Reading the interface between an antibody Fv and an Hpt domain

The surface covered by this antibody Fv was an almost entirely helical face of an Hpt domain-containing protein from Bacteroidota, with hydrophobic side chains among polar and charged ones. All structures and binding outcomes here were computed, not measured.

Target sequence: MIVDLSYLRENTGNDPDVLRELAGIFISQVQELNQSMQESLKLRDWDQLARQAHKAKTTVAIMGLHGLAQKLKQLELDILSGKDEDLYAECVSAFLQTSQQAIDELHKLIPDLSLKNT

Starting Fv: VH: EVQLVESGAEVKKPGASVKVSCKASGYTFTDHFIHWVRQAPGQRLEWMGWINPKSGTAKYSQKFQDRVTITRDTSASTAYMELSSLRSEDTAIYYCAREPGLFSSSFPSLGYSYLDYWGQGTLVTVSS VL: QSALTQPASVSGSPGQSITISCTGTSSDIDRGDSVSWFQQHPGKAPKLMLYDVSKRASGVSSRFSGSKSGNTASLTISGLQAEDEADYYCSSSLGVGPAVFGGGTKLTVL

Here is the predicted structure of the unmutated complex.
């Protein structure tokens, strides 16, 4: 498993309602970022892609995905320096693949994740 | 223009409760977490908790969880913090603050505690 | 539940540069936690100056810059002005937990 919930569990007091809320938000944010990063690539909107990489980094770090967070940090830096454009799509694809694995793991680790109460 | 406007100063006796309001304007209220942070005279900033206004889910500091309740009214774009069983050491300025949202999302960001806009603060004085 | 350590005070003369440090453990600063800096004038709410270690909030002068090395984040103010006299707080968080604040540093402009 690539997901490490130890940070979340410690900082939520292991409260199942809070854990479910935050995991649900993670899933929604990752799905939004997947769509918006692909759009930014298509439009070659590097300002937006750098902002999306920045946000994606912070989002995945909460779930213990530190390797992916480092890749996203490097993507942000590469965009800001105008380097290695041919690697942007590859990094976005790695984000999509790894974040989907994280989503699948969260559904196993957190009961009733698809059901949210107000 | 993003604004957070808090309710007025309060004077309370020990054992009472206080409820501070925080009215948000200039953005979509349900898109951003609201945090509550207090500052006793001459002391550091102390985090009390957050609320996701979309769902109403709140997380509390371990220090305060027995005495604090954070709520919201989405129709009024207002968050509330209620602190009960007041003691003299609860004398402080109570701030609400906004966490930045995801740039195009209609849901609150799961992000860092970047508290980009703050209320003006509510002085709560607890004295006998 | 680590506190962030800041010096209690720092001073400088107009036009000089000063640096305020913020030191935590590896779980507070070094592990990719975002670091923010707040300026607080007397009787005022804190104002966000820097976020994510080095990014300036909207409307903040380029005289304010930030960096991180190991478990220490730094706020640097160049071209010091009288209006910079205030309390400065660092904060770190990896998002969903309690924000960890430093004890604050009083900057005096001599």
């Amino acid at each position: 498993m690539i997901v490490d919930l130890s940070y979340l569990r410690e900082n939520t007091g292991n409260d199942p309602d809070v854990l479910r809320e935050l995991a649900g938000i993670f899933i929604s944010q990752v799905q939004e970022l997947n769509q918006s990063m692909q759009e930014s690539l298509k439009l070659r909107d590097w300002d937006q892609l750098a902002r999306q990489a920045h946000k994606a980094k912070t989002t995945v770090a909460i779930m213990g995905l530190h390797g992916l967070a480092q890749k996203l940090k490097q993507l942000e830096l590469d965009i800001l320096s105008g380097k290695d454009e041919d690697l942007y799509a590859e990094c976005v694809s790695a984000f999509l693949q790894t974040s989907q694995q994280a989503i699948d793991e969260l559904h196993k680790l957190i009961p009733d994740l698809s059901l949210k109460n107000t | 223009e993003v604004q957070l406007v808090e309710s007025g100063a309060e004077v309370k006796k020990p054992g009472a409760s206080v409820k501070v309001s925080c009215k948000a304007s200039g953005y979509t209220f349900t898109d951003h977490f609201i945090h509550w942070v207090r500052q006793a005279p001459g002391q550091r900033l102390e985090w009390m908790g957050w609320i996701n206004p979309k769902s109403g889910t709140a997380k509390y500091s371990q220090k305060f969880q027995d005495r604090v309740t954070i709520t919201r009214d989405t129709s009024a774009s207002t968050a509330y913090m209620e602190l009960s069983s007041l003691r003299s050491e609860d004398t402080a300025i109570y701030y609400c603050a906004r966490e930045p949202g995801l740039f195009s999302s209609s849901f609150p960001s799961l992000g860092y505690s970047y508290l980009d806009y703050w209320g003006q603060g509510t002085l709560v004085t607890v004295s006998s | 539940q680590s506190a962030l350590t800041q010096p209690a005070s720092v001073s400088g003369s107009p036009g000089q540069s000063i640096t305020i440090s913020c030191t935590g453990t590896s779980s507070d600063i070094d592990r990719g936690d975002s670091v923010s800096w707040f300026q607080q004038h007397p009787g005022k709410a804190p104002k966000l100056m820097l976020y994510d270690v080095s990014k300036r909030a909207s409307g903040v002068s380029s005289r304010f810059s930030g960096s991180k090395s190991g478990n220490t984040a730094s706020l640097t103010i160049s071209g010091l002005q009288a209006e910079d006299e205030a309390d400065y707080y660092c904060s770190s968080s990896l998002g969903v937990g309690p924000a960890v604040f430093g004890g604050g540093t009083k900057l005096t402009v001599l």

Numbering runs sequentially along each chain, and binder residues are marked VH or VL. Each candidate was built on the reference, meaning the best design so far, and compared with it.

The first candidate combined VH S104K and L110M in CDR-H3. VH S104 hydrogen-bonded to target E32, while VH L110 lay against target L22, I25, F26 and Q29 and made a backbone hydrogen bond to that glutamine. The prediction was no gain, no loss, so the reference stayed. The lysine only grazed target E32, and the methionine kept the hydrophobic contacts, reaching target I62 but losing Q29. A flexible, nonpolar side chain could apparently stand in for leucine.

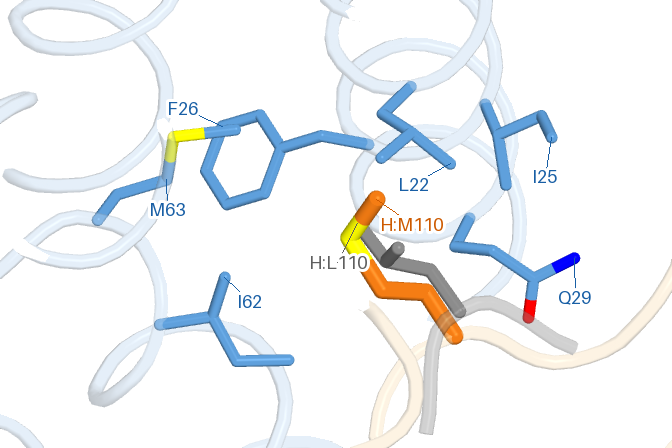
VH L110M near target L22, I25, F26 and I62, with the old side chain gray, the new one orange and target residues blue. Each close-up shows one of several predicted models, with close polar atoms joined by dashes; the discussion ignores those that don't recur across predictions.

Next came VH F33Y and W50Y. VH F33, in CDR-H1, rested on target I25, and VH W50, in CDR-H2, covered target V18 and L22. Introducing the pair lowered predicted affinity. The variant could not be placed reliably, so its contacts were unknown. Both mutations brought hydroxyls toward nonpolar surface and one shrank the ring, but either could have been responsible.

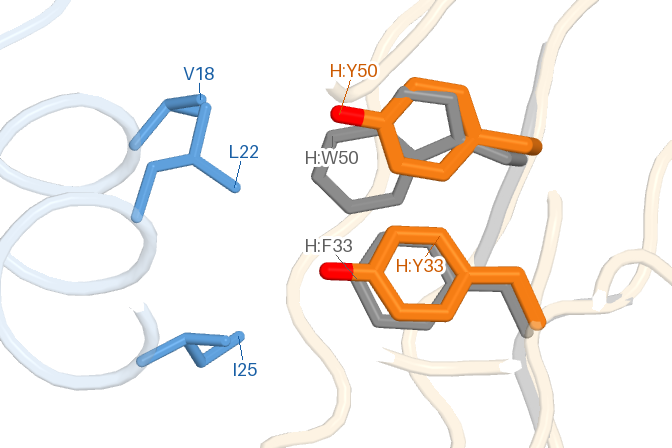
VH W50Y and F33Y laid onto the reference pose, with target V18, L22 and I25.

VH F107W and L110N changed a CDR-H3 phenylalanine that touched target S28, along with the leucine on the hydrophobic patch. Benchmarked against the reference, this candidate ranked lower for predicted binding and had no dependable pose. A short polar amide seemed a poor match for that patch, though the larger tryptophan may also have contributed.

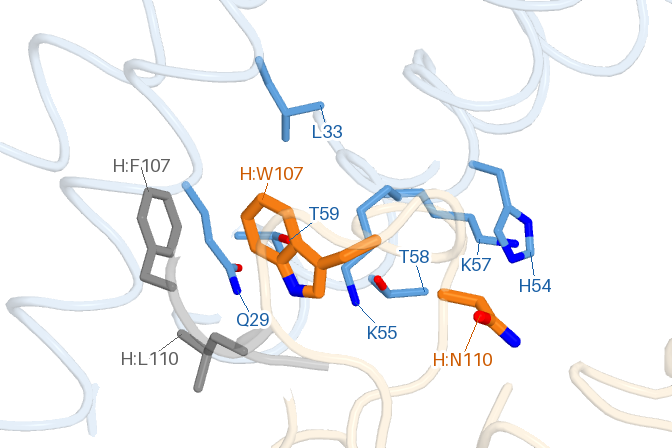
VH L110N and F107W laid onto the reference pose, with target Q29, H54, K55 and T58.

VH F107E and L110F revisited the same residues, beside target S28 and the patch around target F26. This binder was expected to bind less avidly than the reference. Its placement was uncertain. The new ring might have been too bulky, or trading the other ring for a charge might have been costly.

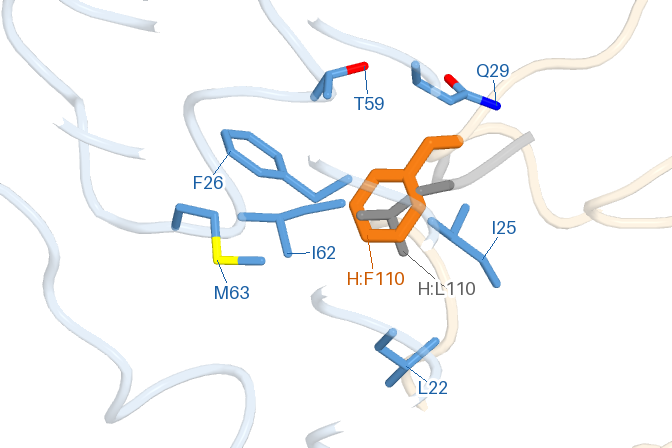
VH L110F with target L22, I25, F26 and I62.

VH L110Q then changed only the leucine lying on target L22, I25 and F26. Of the two designs, the better predicted binder was the reference. No trustworthy pose emerged, but this time the loss belonged to one position. Glutamine is close to methionine in size, so its polarity was the likely problem.

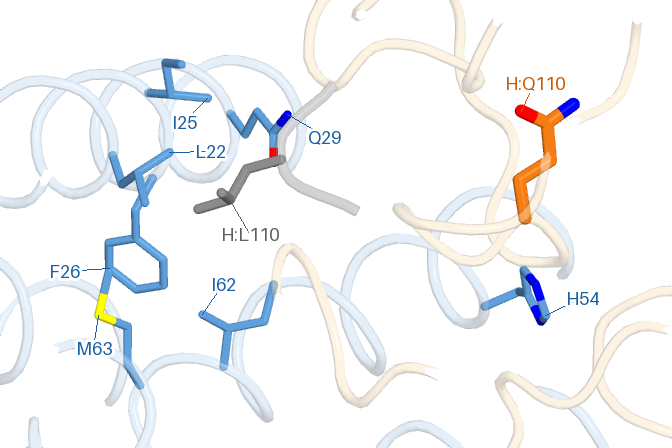
VH L110Q laid onto the reference pose, with target L22, I25, F26 and Q29.

VH Y112N replaced a CDR-H3 tyrosine that just brushed target T58. The prediction showed neither gain nor loss, and the mutation was not kept. The asparagine made no lasting contact, and VL V96 slipped off target L8 and I62. The tyrosine ring evidently contributed little.

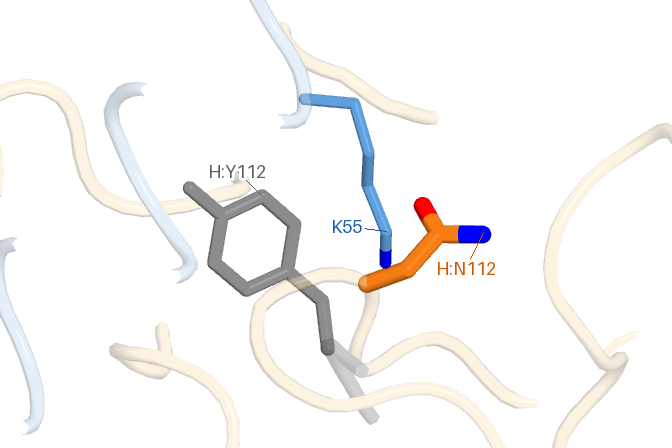
VH Y112N near target K55, with the old binder laid onto the new pose.

Another candidate paired VH S104T, at the hydrogen bond to target E32, with VH L110Q on the hydrophobic patch. Introducing both reduced predicted affinity and left the pose unresolved. Since the glutamine had already cost binding alone, this said little about the threonine.

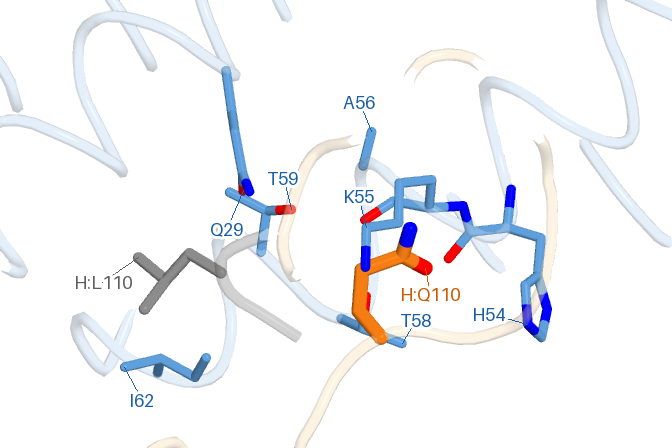
VH L110Q laid onto the reference pose, with target Q29, K55, T59 and I62.

VH L110Y put an aromatic ring in place of the leucine against target L22, I25 and F26. It ranked below the reference for predicted binding, with no reliable placement. Together with the earlier substitutions, this suggested that the site suited a nonpolar aliphatic chain and had little tolerance for polar groups or rigid rings.

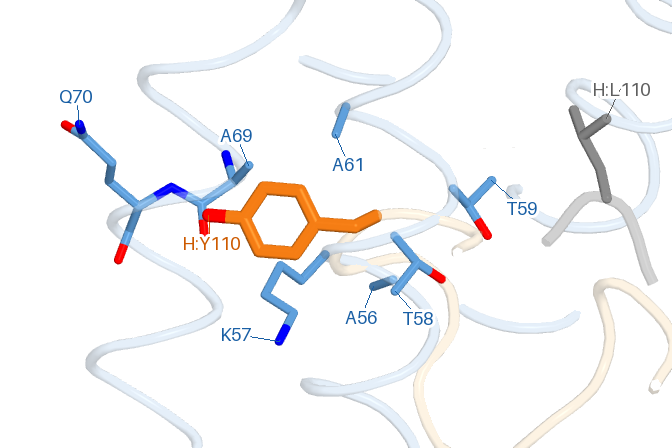
VH L110Y laid onto the reference pose, with target K57, T58, T59 and A61.

VH S55N moved to CDR-H2, where the serine joined VH N52 and T57 in hydrogen bonding to target E21. The variant was expected to bind less avidly than the reference, and its pose was uncertain. Asparagine can also donate hydrogen bonds, but its extra reach may not have fitted this compact cluster around the carboxylate.

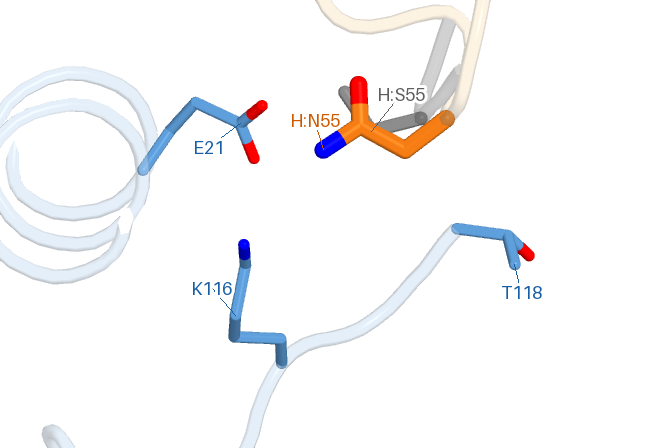
VH S55N laid onto the reference pose, with target E21, K116 and T118.

VH S55H and G111F altered that same partner of target E21 and a CDR-H3 glycine in marginal contact with target I62. Between this candidate and the reference, the prediction favored the reference. The variant had no convincing pose. Both mutations put rings where very small residues had been, so crowding at either site was plausible.

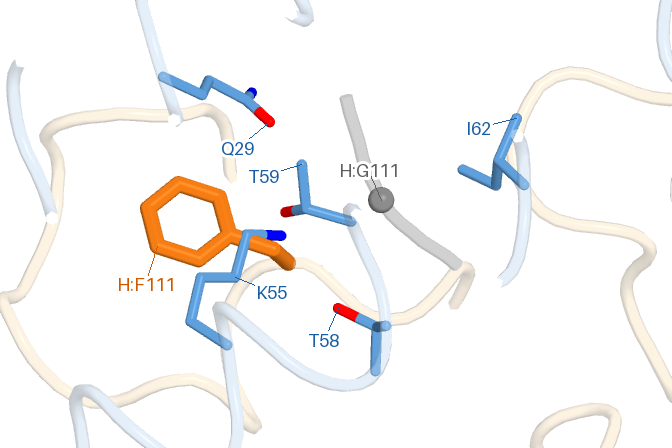
VH G111F laid onto the reference pose, with target K55, T58, T59 and I62.

VL S93E changed a CDR-L3 serine with no persistent target contact. Predicted binding neither rose nor fell, and the reference stood. The glutamate also stayed clear of the target, which probably explained why its charge was tolerated. The hydrogen bond from VH S104 to target E32 disappeared at no evident cost.

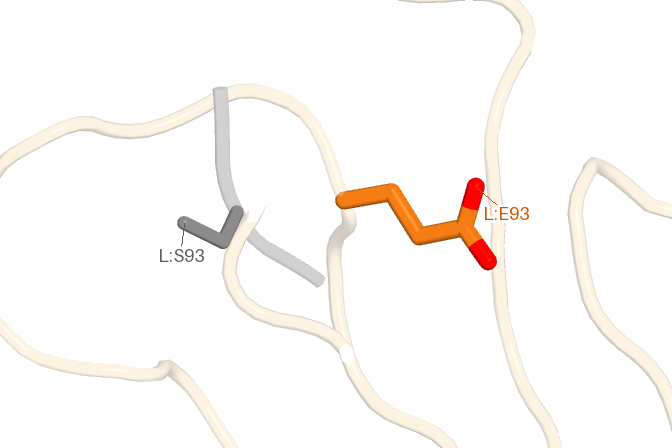
VL S93E with the old binder laid onto the new pose and no target residue close enough to draw.

VH S104N and P108E took on two hydrogen-bonding sites in CDR-H3, the serine bonded to target E32 and the proline whose backbone bonded to target Q29. Introducing them lowered predicted affinity, and the complex could not be modelled with confidence. A new negative charge on a loop near target E32 might have been unfavorable, but the mutations were not separated.

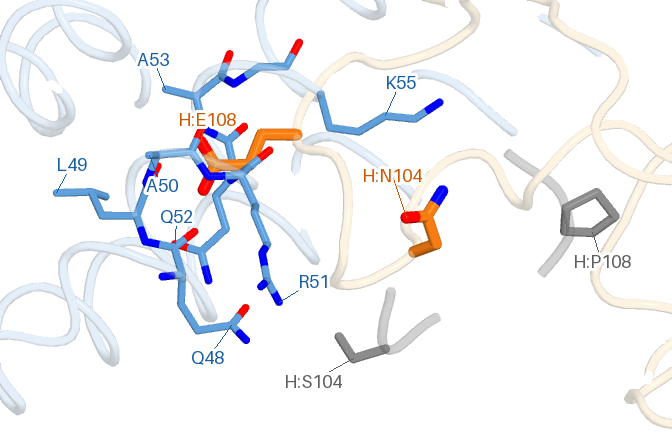
VH P108E and S104N laid onto the reference pose, with target R51, Q52, H54 and K55.

VL V96I enlarged the CDR-L3 valine nestled against target Y7, L8, L22 and I62. It ranked about level with the reference for predicted binding and was not carried forward. The isoleucine kept target Y7 and L22 but traded L8 and I62 for N11. Elsewhere, VH L102 gained target I25, VH L110 lost target L22, and VH S104 let go of target E32. The extra carbon seemed to rearrange the packing without improving it.

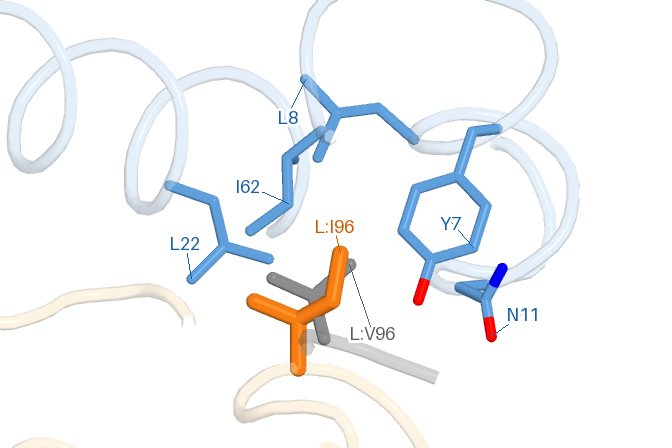
VL V96I with target Y7, L8, N11, L22 and I62.

VH A58G and F103Q changed a CDR-H2 alanine that skimmed target V18 and a CDR-H3 phenylalanine with no consistent target contact. This binder was expected to bind less avidly than the reference and gave no reliable pose. The old contacts did not explain the loss, although either residue might have supported the shape of its loop.

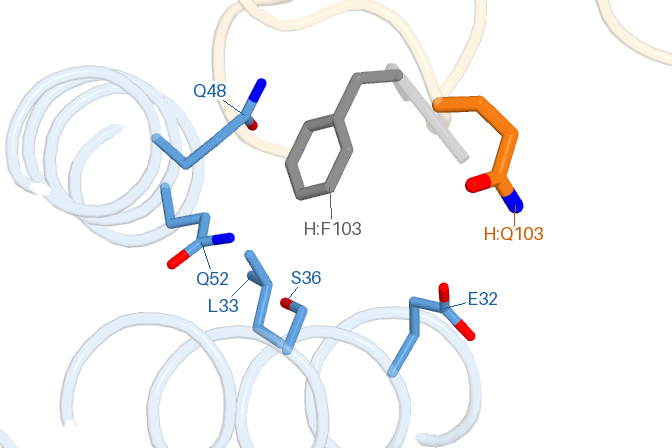
VH F103Q laid onto the reference pose, with target E32, L33, S36 and Q52.

VH S104K and P108V returned to the serine bonded to target E32 and the proline bonded through its backbone to target Q29. Of the two designs, the better predicted binder was the variant, which became the reference with both mutations. The lysine bonded to target E32 through a backbone hydrogen bond, and the valine preserved the backbone bond to target Q29. Replacing proline may have let the loop settle better, or the positive charge may have suited the nearby glutamate. VH S104K had brought no net gain alongside L110M, but neither of the present mutations was tested alone.

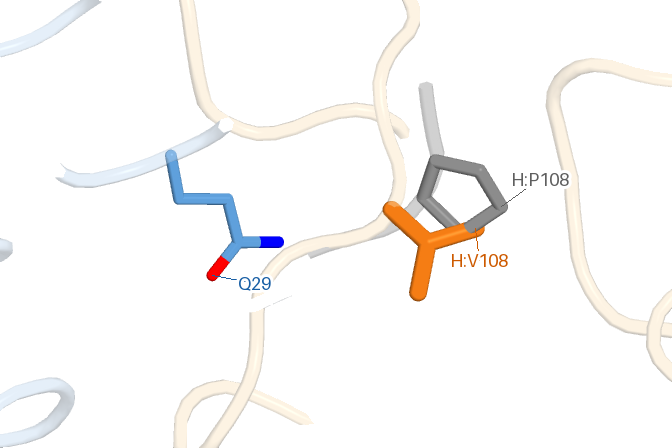
VH P108V with target Q29.

On that new reference, VH S109D replaced a CDR-H3 serine lightly touching target Q29 and T59. The predicted verdict was a drop, with weaker binding. The aspartate made only glancing contact with target K55, so it probably paid for bringing a charge into the interface without earning a firm salt bridge.

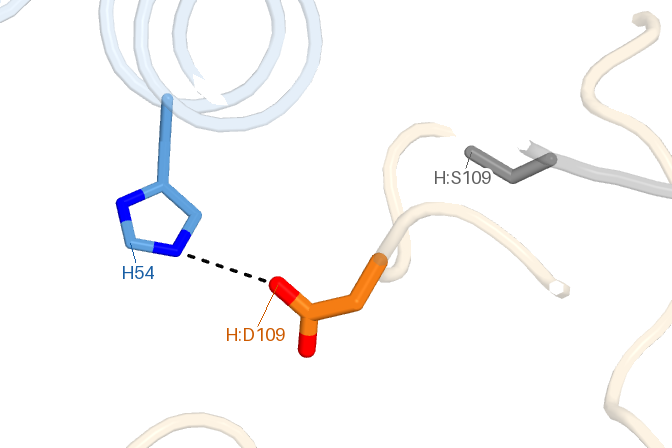
VH S109D near target H54, with the old binder laid onto the new pose.

VL G95L changed a CDR-L3 glycine that had no steady contact with the target. Introducing it raised predicted affinity by a large margin, and it became the reference. The leucine made no steady contact either. Instead, VH T57 gained packing against target D17 and VH K59 against target V18, while VH S105 lost its hydrogen bonds to target E32 and VL L94 left target Y7. These shifts did not clearly explain so large a gain. Replacing glycine may have stiffened the loop and adjusted how the Fv sat.

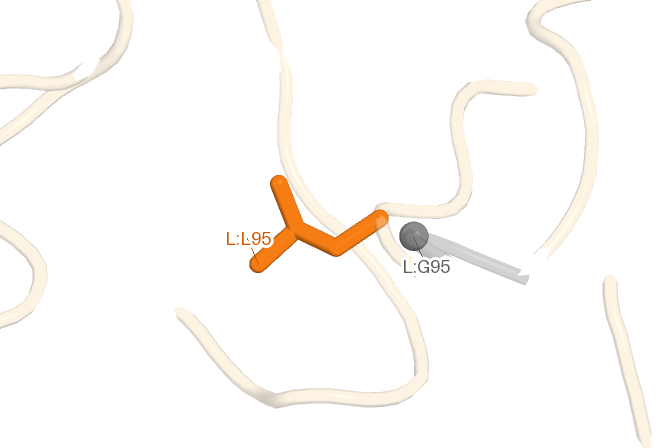
VL G95L, with no target residue close enough to draw.

That design was the best overall, carrying VH S104K, VH P108V and VL G95L. It had a confidently modelled interface and was predicted to bind far better than the starting Fv.

Final Fv: VH: EVQLVESGAEVKKPGASVKVSCKASGYTFTDHFIHWVRQAPGQRLEWMGWINPKSGTAKYSQKFQDRVTITRDTSASTAYMELSSLRSEDTAIYYCAREPGLFKSSFVSLGYSYLDYWGQGTLVTVSS VL: QSALTQPASVSGSPGQSITISCTGTSSDIDRGDSVSWFQQHPGKAPKLMLYDVSKRASGVSSRFSGSKSGNTASLTISGLQAEDEADYYCSSSLLVGPAVFGGGTKLTVL

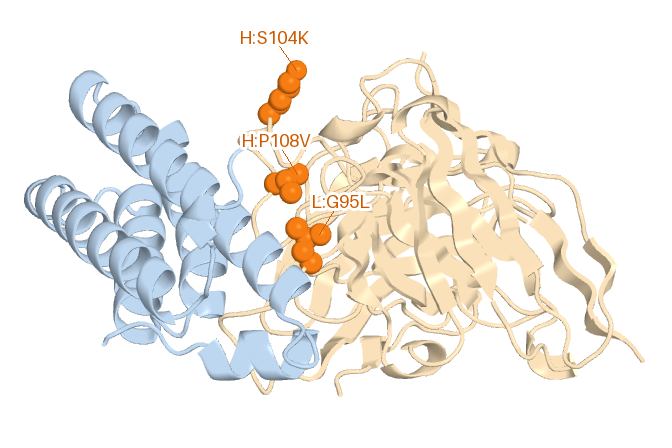
The whole final complex, with the target pale blue, the binder pale orange and side chains that differ from the start as orange spheres.

For this target, the predictions favored nonpolar coverage of the hydrophobic face. That meant an aliphatic residue at VH 110, leucine or possibly methionine, against target L22, I25, F26 and I62, and valine or isoleucine at VL 96 beside target Y7. VH F33 and L102 covered target I25, and VH W50 covered target V18 and L22.

Around that core, the favored design held target E21 with the small hydrogen-bond donors VH N52, S55 and T57. VH K59 bonded to the backbone of target N11, VH S109 to target T58, and VL D52 to target H54, while the CDR-H3 backbone engaged target Q29 and K55. Bonds to target E32 appeared dispensable.

The predictions argued against polar or aromatic residues at VH 110, larger ones at VH 55, aspartate at VH 109, and tyrosines at VH 33 and 50 together. They favored lysine at VH 104 paired with valine at VH 108 and, most strongly, leucine in place of glycine at VL 95, a position that mattered without steadily touching the target.